# Designing a minibinder for cytidylate kinase

The target is cytidylate kinase from Methanosphaerula palustris.

Target sequence: MRITISGPPGSGTTSLSKHLAAEHNLKLISAGEVFRQLAREKGMDLAAFGELAENDPSIDLMIDARQKQIATEQDDIIVEGRLSGRMVEQADLRIWLNAPLTCRVGRIAFRDSVTCEEEAMTLTREREASEAKRYMMYYQIDISDLSSYHLVLNTERWSVGQLGLIVNCAIAAVRD

Starting binder: RELTFDELVEEMMNDYGVQGLMARPEDGFYLAVFIKDNKAYPLEVKGVSQKEFKKRLKKFKDSL

Here is the predicted structure of the unmutated complex.
């Protein structure tokens, strides 16, 4: 079973991925874990590597490539990442997590300790625009096109456990 | 008249309150999931048009 979990920033991909990996006994291949692996390979601490990645978009490309490579070599996995649903060719279930921008901005502001909602909105919009431009530039992928995904979830008002119930319905449908 | 997947997702979530949508239009397959009282209520249909799916979805939602 190969599952991909993707979504815009603040949509809850990490929490849902961890929950499903534990529930279904799947190995989680997260963008965060690949980021940490790359930092170790370069001999850098996470803070220094984070600053490098902010100034060098090729780091994001390395994360995407590493996730794709691991996904071609392994089964019984969840691949969590912005492009995993486009890059993992043999996924049984491609999941997109959807939430309104205002909801996602609130989650991002809380996570990043940004107290001004207008500033959090601006930073979020800038990040999403930059990511969209890079993915079109480097992969010719329109990240707003959801046609490659199988299941879309609304994450605005629901717990990780409730979202897991929805995914279980889709897993059962795929196995039929 | 037939909606794209992106348009269908928007309609199902905004107008019908669907929490999860899965579709394979080539097979006439649709799965719409509602959450109520911490339980999942799936409507799964095969071999139907998008129009027929929407009709069944309205009836299913009203029964919840």
């Amino acid at each position: 079973m190969r599952i991909t979990i993707s979504g815009p920033p603040g949509s809850g991909t990490t929490s849902l991925s961890k929950h499903l990996a534990a529930e279904h006994n799947l190995k989680l291949i997260s963008a965060g874990e690949v980021f940490r692996q790359l930092a170790r390979e370069k001999g850098m601490d996470l803070a220094a590597f984070g600053e490098l990645a902010e100034n060098d978009p090729s780091i994001d490309l390395m994360i995407d490539a590493r996730q794709k490579q691991i996904a071609t070599e392994q089964d019984d996995i969840i691949v969590e990442g912005r492009l995993s649903g486009r890059m993992v060719e043999q996924a049984d279930l491609r999941i997109w997590l959807n939430a309104p921008l205002t909801c996602r901005v609130g989650r991002i502001a809380f996570r990043d300790s940004v107290t001004c909602e207008e500033e959090a909105m601006t930073l979020t919009r800038e990040r999403e625009a930059s990511e969209a431009k890079r993915y079109m530039m480097y992969y010719q992928i329109d990240i707003s096109d959801l046609s490659s995904y199988h299941l879309v979830l609304n994450t605005e008002r629901w717990s990780v456990g409730q979202l897991g119930l929805i995914v279980n319905c889709a897993i059962a449908a795929v196995r039929d | 008249r037939e909606l794209t997947f992106d348009e269908l997702v928007e309609e199902m979530m905004n107008d019908y309150g669907v929490q999860g949508l899965m579709a394979r239009p080539e097979d006439g397959f649709y799965l719409a999931v509602f959450i109520k009282d911490n339980k999942a209520y799936p409507l799964e249909v095969k071999g139907v048009s998008q129009k027929e799916f929407k009709k069944r979805l309205k009836k299913f939602k009203d029964s919840l």

All structures and binding effects here are computed, not measured.

## 1. M13F

In the binder's first helix, M13 rests against target V152, L153 and N154. Claim: M13F is predicted to bind better than the starting design. Agree or disagree?

Result: Agree, and this mutant becomes the incumbent. F13 meets the same residues, and its rigid ring may cover this partly nonpolar patch better.

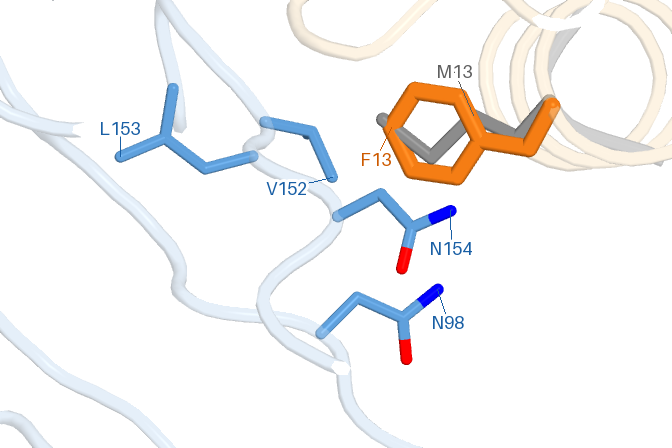
M13F beside target N98, V152, L153 and N154, with the old side chain gray, the new orange and the target's residues blue. The close-ups each come from a single predicted structure, whose polar contacts are dashed; only those that persist from model to model count as bonds in the text.

## 2. F13S, K39W, P42M

Binder F13 covers target V152, L153 and N154; on the third strand, K39 grazes target L165 and P42 meets C169. How do these replacements affect binding strength?

Result: Predicted strength falls sharply, and the incumbent stays. No reliable binding arrangement emerges. Serine may leave the ring's patch bare, though any of the replacements could be responsible.

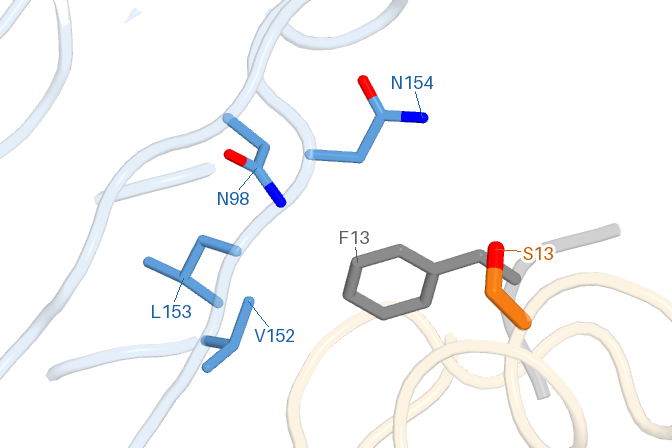
F13S beside target N98, V152, L153 and N154.

## 3. D6W, Q19W, I35L

Binder D6 (first helix) lies near target D145. Q19 (first strand) pairs backbones with target N154 and touches W158, while I35 (second strand) contacts target W158, Q162 and I166. How would this mutant change the interaction?

Result: The prediction is about unchanged, so the incumbent remains. W6 touches target L146 and V152, W19 keeps the pairing but leans on R157 and I166, and L35 loses W158. Binder N38 loses its hydrogen bond to target Q162. Gains and losses may cancel.

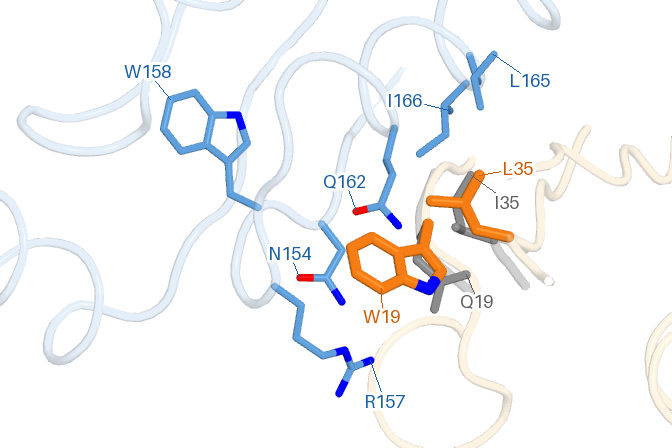
Q19W and I35L among target N154, R157, W158, Q162 and I166.

## 4. L21V, M22I, I35Y

On the binder's first strand, L21 pairs backbones with target V152, and M22 nestles among target L93, H150, L151 and A170. Binder I35 meets target W158, Q162 and I166. Does this version improve on the incumbent?

Result: No, predicted binding declines greatly, and the mutant is dropped. It cannot be placed with confidence. Branching near the backbone or the bulky tyrosine might disturb the fit.

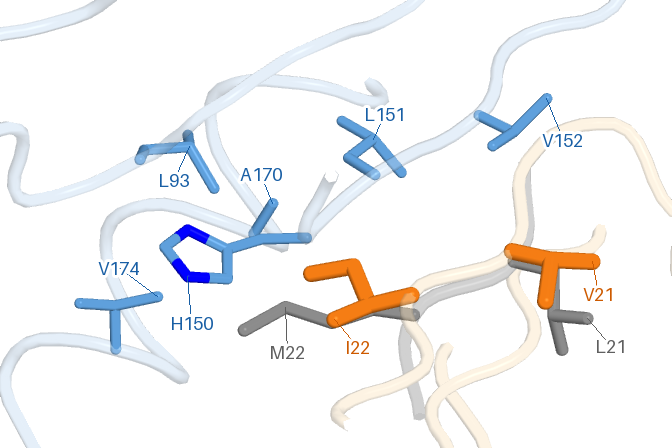
M22I and L21V near target L93, H150, L151, V152 and A170.

## 5. F13E, Q19Y, R56E

Binder F13 lies over target V152 through N154, and Q19 engages target N154 and W158. R56, in the binder's second helix, has no lasting contact. Claim: this mutant outdoes the incumbent. Agree or disagree?

Result: Disagree; it is predicted to bind far worse and is discarded. No dependable complex emerges. Placing glutamate's charge against nonpolar residues is one plausible cause.

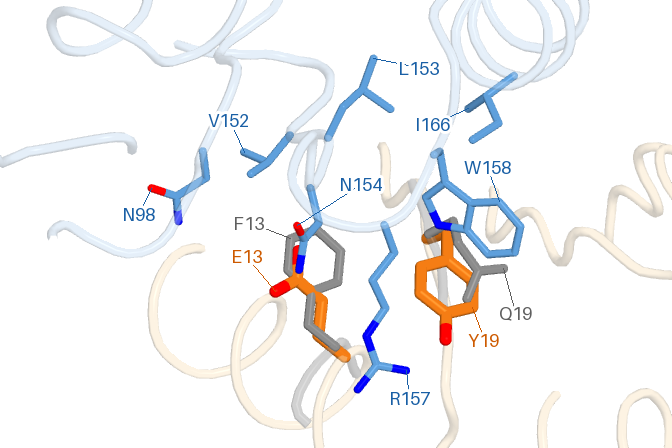
Q19Y and F13E near target V152, L153, N154 and W158.

## 6. D6N, Q19E, F34Y

Binder D6 sits near the similarly negative target D145, Q19 meets target N154 and W158, and F34 (second strand) has no consistent partner. What is the impact on binding strength?

Result: Predicted strength increases, giving a new incumbent. N6 hydrogen-bonds to the backbone of target S144 and L146. E19 keeps its backbone pairing, adding a salt bridge to target R157 and a hydrogen bond to W158. Better charge matching probably helps, although no replacement is tested alone.

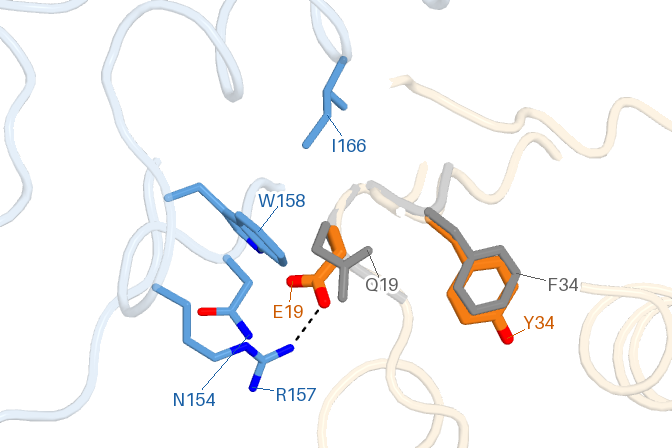
Q19E and F34Y, with target N154, R157, W158 and I166.

## 7. E26D

E26 occupies a binder loop with no sustained target contact. How would shortening it to aspartate change the interaction?

Result: Little change is predicted, and the incumbent stands. D26 also finds no partner. The modelled bridge from binder E19 to target R157 disappears, as does M22's contact with target L93, without evident cost.

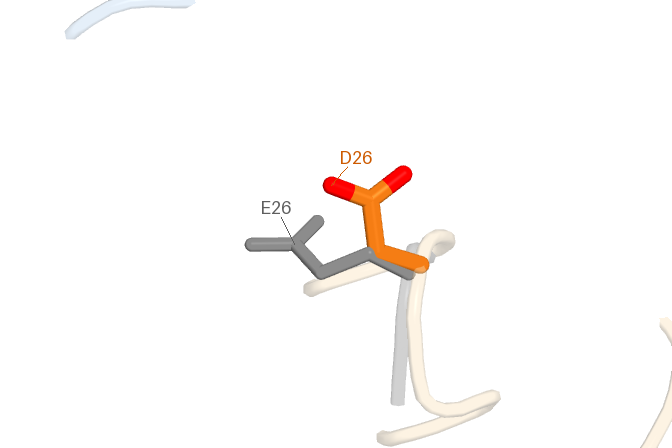
E26D, with no target residue near enough to draw.

## 8. L31Q

On the binder's second strand, L31 leans on target C169 and A170. Compared with the incumbent, does L31Q bind better?

Result: No, predicted binding is on a par, so leucine stays. Q31 hydrogen-bonds to the backbone of both residues and still touches C169. Polar bonds may compensate for reduced nonpolar contact.

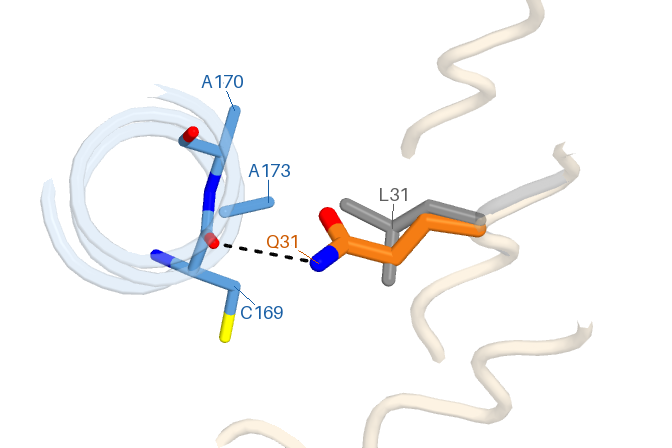
L31Q beside target C169, A170 and A173.

## 9. T4N, P25K, E44R

Binder loop residues T4 and P25 lack regular target contacts, while E44 (third strand) lies near the negative target D176. Claim: this mutant binds better than the incumbent. Agree or disagree?

Result: Agree, though the predicted gain is slight. All three replacements carry forward. R44 touches target A173 and forms a salt bridge with D176, while N4 and K25 remain unengaged. Turning repulsion into attraction is a plausible explanation, but is not isolated.

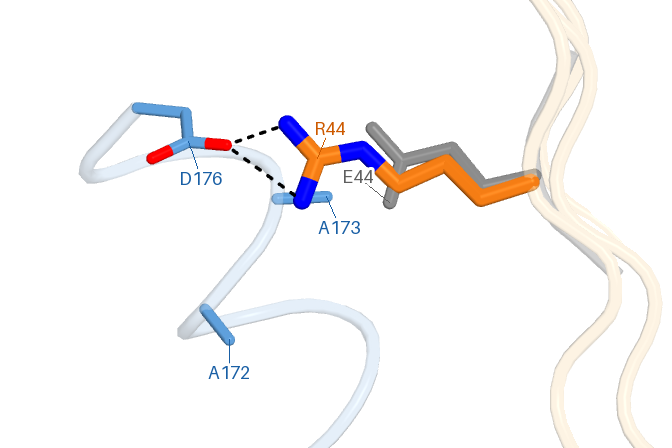
E44R beside target A172, A173 and D176.

## 10. F5Y, I35T, K39I

Binder F5 (first helix) contacts target L146 and V152, I35 meets target W158, Q162 and I166, and K39 brushes target L165. What happens to binding strength?

Result: It drops steeply in the prediction, and the incumbent holds. Y5 keeps its neighbors and adds target S147, and I39 remains marginal, but T35 retains only I166. Binder E19 also loses hydrogen bonds. The smaller, polar threonine may underfill its site.

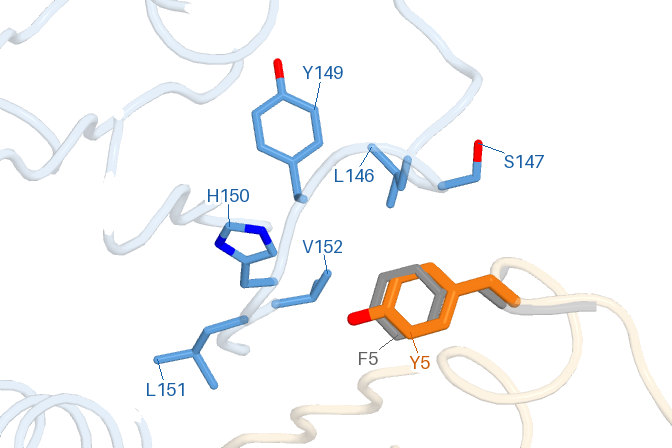
F5Y near target L146, S147, Y149 and V152.

## 11. F13L, N14K, E19Q

Binder F13 now covers target N98 and V152 through N154, while its helix neighbor N14 has no stable contact. E19 bonds with target N154, R157 and W158. How would these replacements alter the interaction?

Result: Predicted binding stays about level, and they are not kept. L13 touches only target N98 and N154, K14 is unengaged, and Q19 loses the salt bridge and side-chain hydrogen bonds. The contacts do not explain this tolerance.

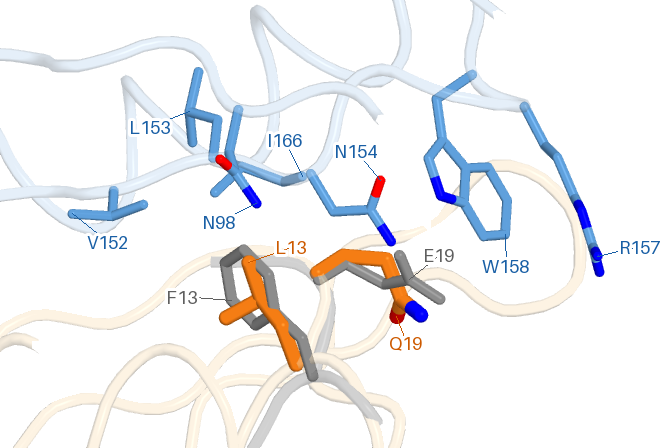
E19Q and F13L near target N98, N154, R157 and W158.

## 12. V18L, I35M, A40W

Binder loop residue V18 skims target N154, I35 sits against target W158, Q162 and I166, and A40 (third strand) touches target L165. Is binding improved over the incumbent?

Result: No, predicted binding is far weaker, and the mutant is set aside. L18 lacks a partner, M35 shifts to target R157 and W158, and W40 meets W158, L165 and I166. Tryptophan may crowd the space that isoleucine filled.

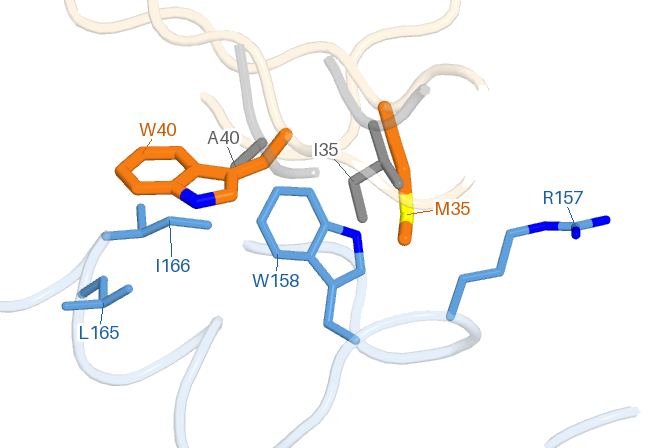
I35M and A40W near target R157, W158, L165 and I166, with the old binder overlaid on the new pose.

## 13. F5T, F13M, L21F

Binder F5 touches target L146 and V152, F13 spans target N98 and V152 through N154, and L21 pairs with target V152. Claim: this mutant beats the incumbent. Agree or disagree?

Result: Disagree; predicted binding is about equal, and the incumbent stays. T5 meets target L146 and S147, M13 touches only V152, and F21 preserves the pairing. New contacts from binder V9 to target L146 and binder F29 to target A173 may offset the losses.

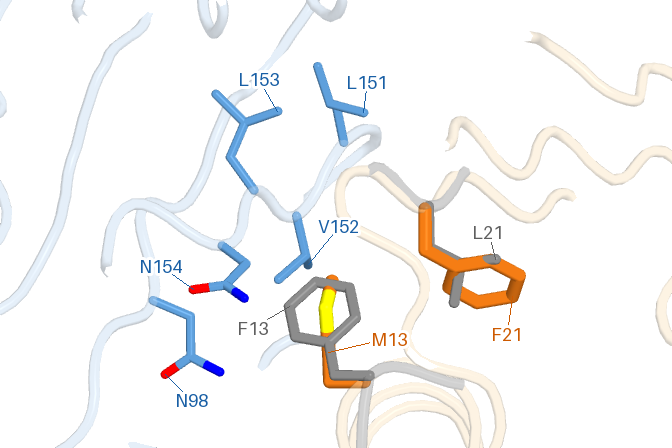
F13M and L21F near target N98 and L151 through N154.

## 14. N6E, G20M, R44K

Binder N6 bonds to the backbone of target S144 and L146, and R44 bridges to target D176. G20 (first strand) lightly contacts target L151 through L153 and I166. How is binding strength affected?

Result: Predicted strength decreases greatly, leaving the incumbent in place. No trustworthy bound structure results. Methionine may not fit where glycine sat, and glutamate may repel target D145.

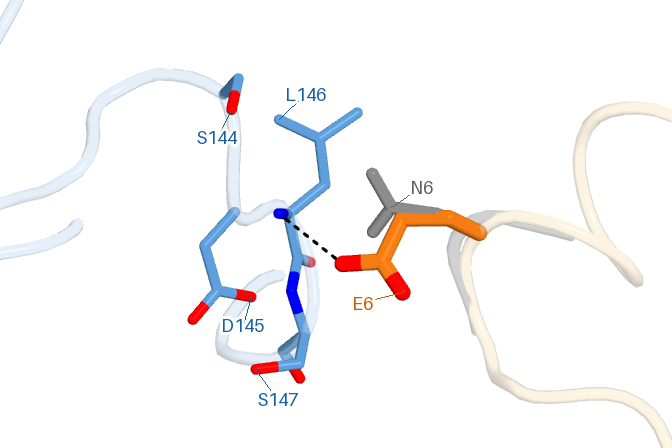
N6E beside target S144, D145, L146 and S147.

## 15. N6D, N14K, L21F

Binder N6 hydrogen-bonds to target S144 and L146, N14 has no regular partner, and L21 pairs with target V152. How would this mutant change the interaction?

Result: It is predicted to weaken it and is not adopted. D6 keeps the L146 bond, loses the S144 bond and brings negative charge near target D145. K14 and F21 leave their contacts unchanged, and each appeared in a neutral mutant, making N6D the likeliest cause.

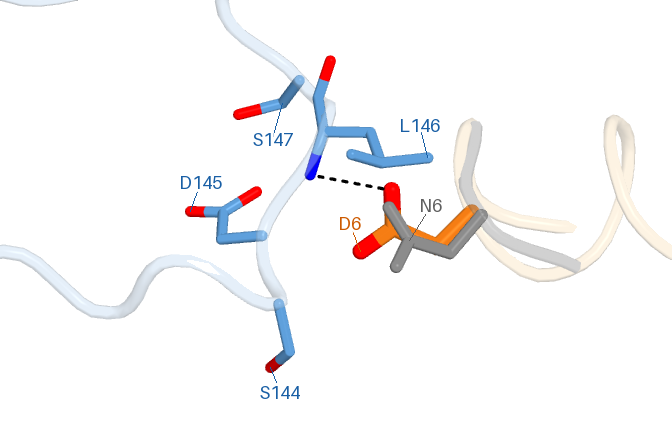
N6D beside target S144, D145, L146 and S147.

## The final design and what the target wants

The overall best is mutant 9, predicted to bind far better than the start, with a confidently modelled interface. It carries T4N, D6N, M13F, Q19E, P25K, F34Y and E44R.

Final binder: RELNFNELVEEMFNDYGVEGLMARKEDGFYLAVYIKDNKAYPLRVKGVSQKEFKKRLKKFKDSL

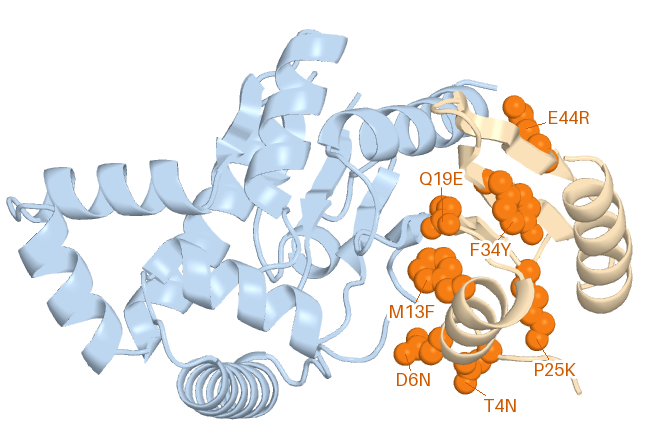
The final complex, with the target pale blue, the binder pale orange and side chains that differ from the start as orange spheres.

The predictions favor a binder strand that pairs with target N154 and V152 through positions 19 and 21, flanked by nonpolar side chains. Binder F5, V9 and F13 surround target V152, M22 reaches target L93 and L151, and binder L31, V33, I35, A40 and P42 line the target helix from Q162 to A170. Phenylalanine at 13 is the only gain isolated, although leucine and methionine appear in neutral mutants. Position 35 seems to prefer isoleucine or leucine.

Around this core, the predictions favor compatible charges: neutral asparagine at binder position 6 near target D145, glutamate at 19 near target R157 (though that bridge appears dispensable), and arginine at 44 near target D176. They argue against acids at 6, serine or glutamate at 13, bulk at 20 or 40, and tyrosine, threonine or methionine at 35, although each warning rests on combined replacements.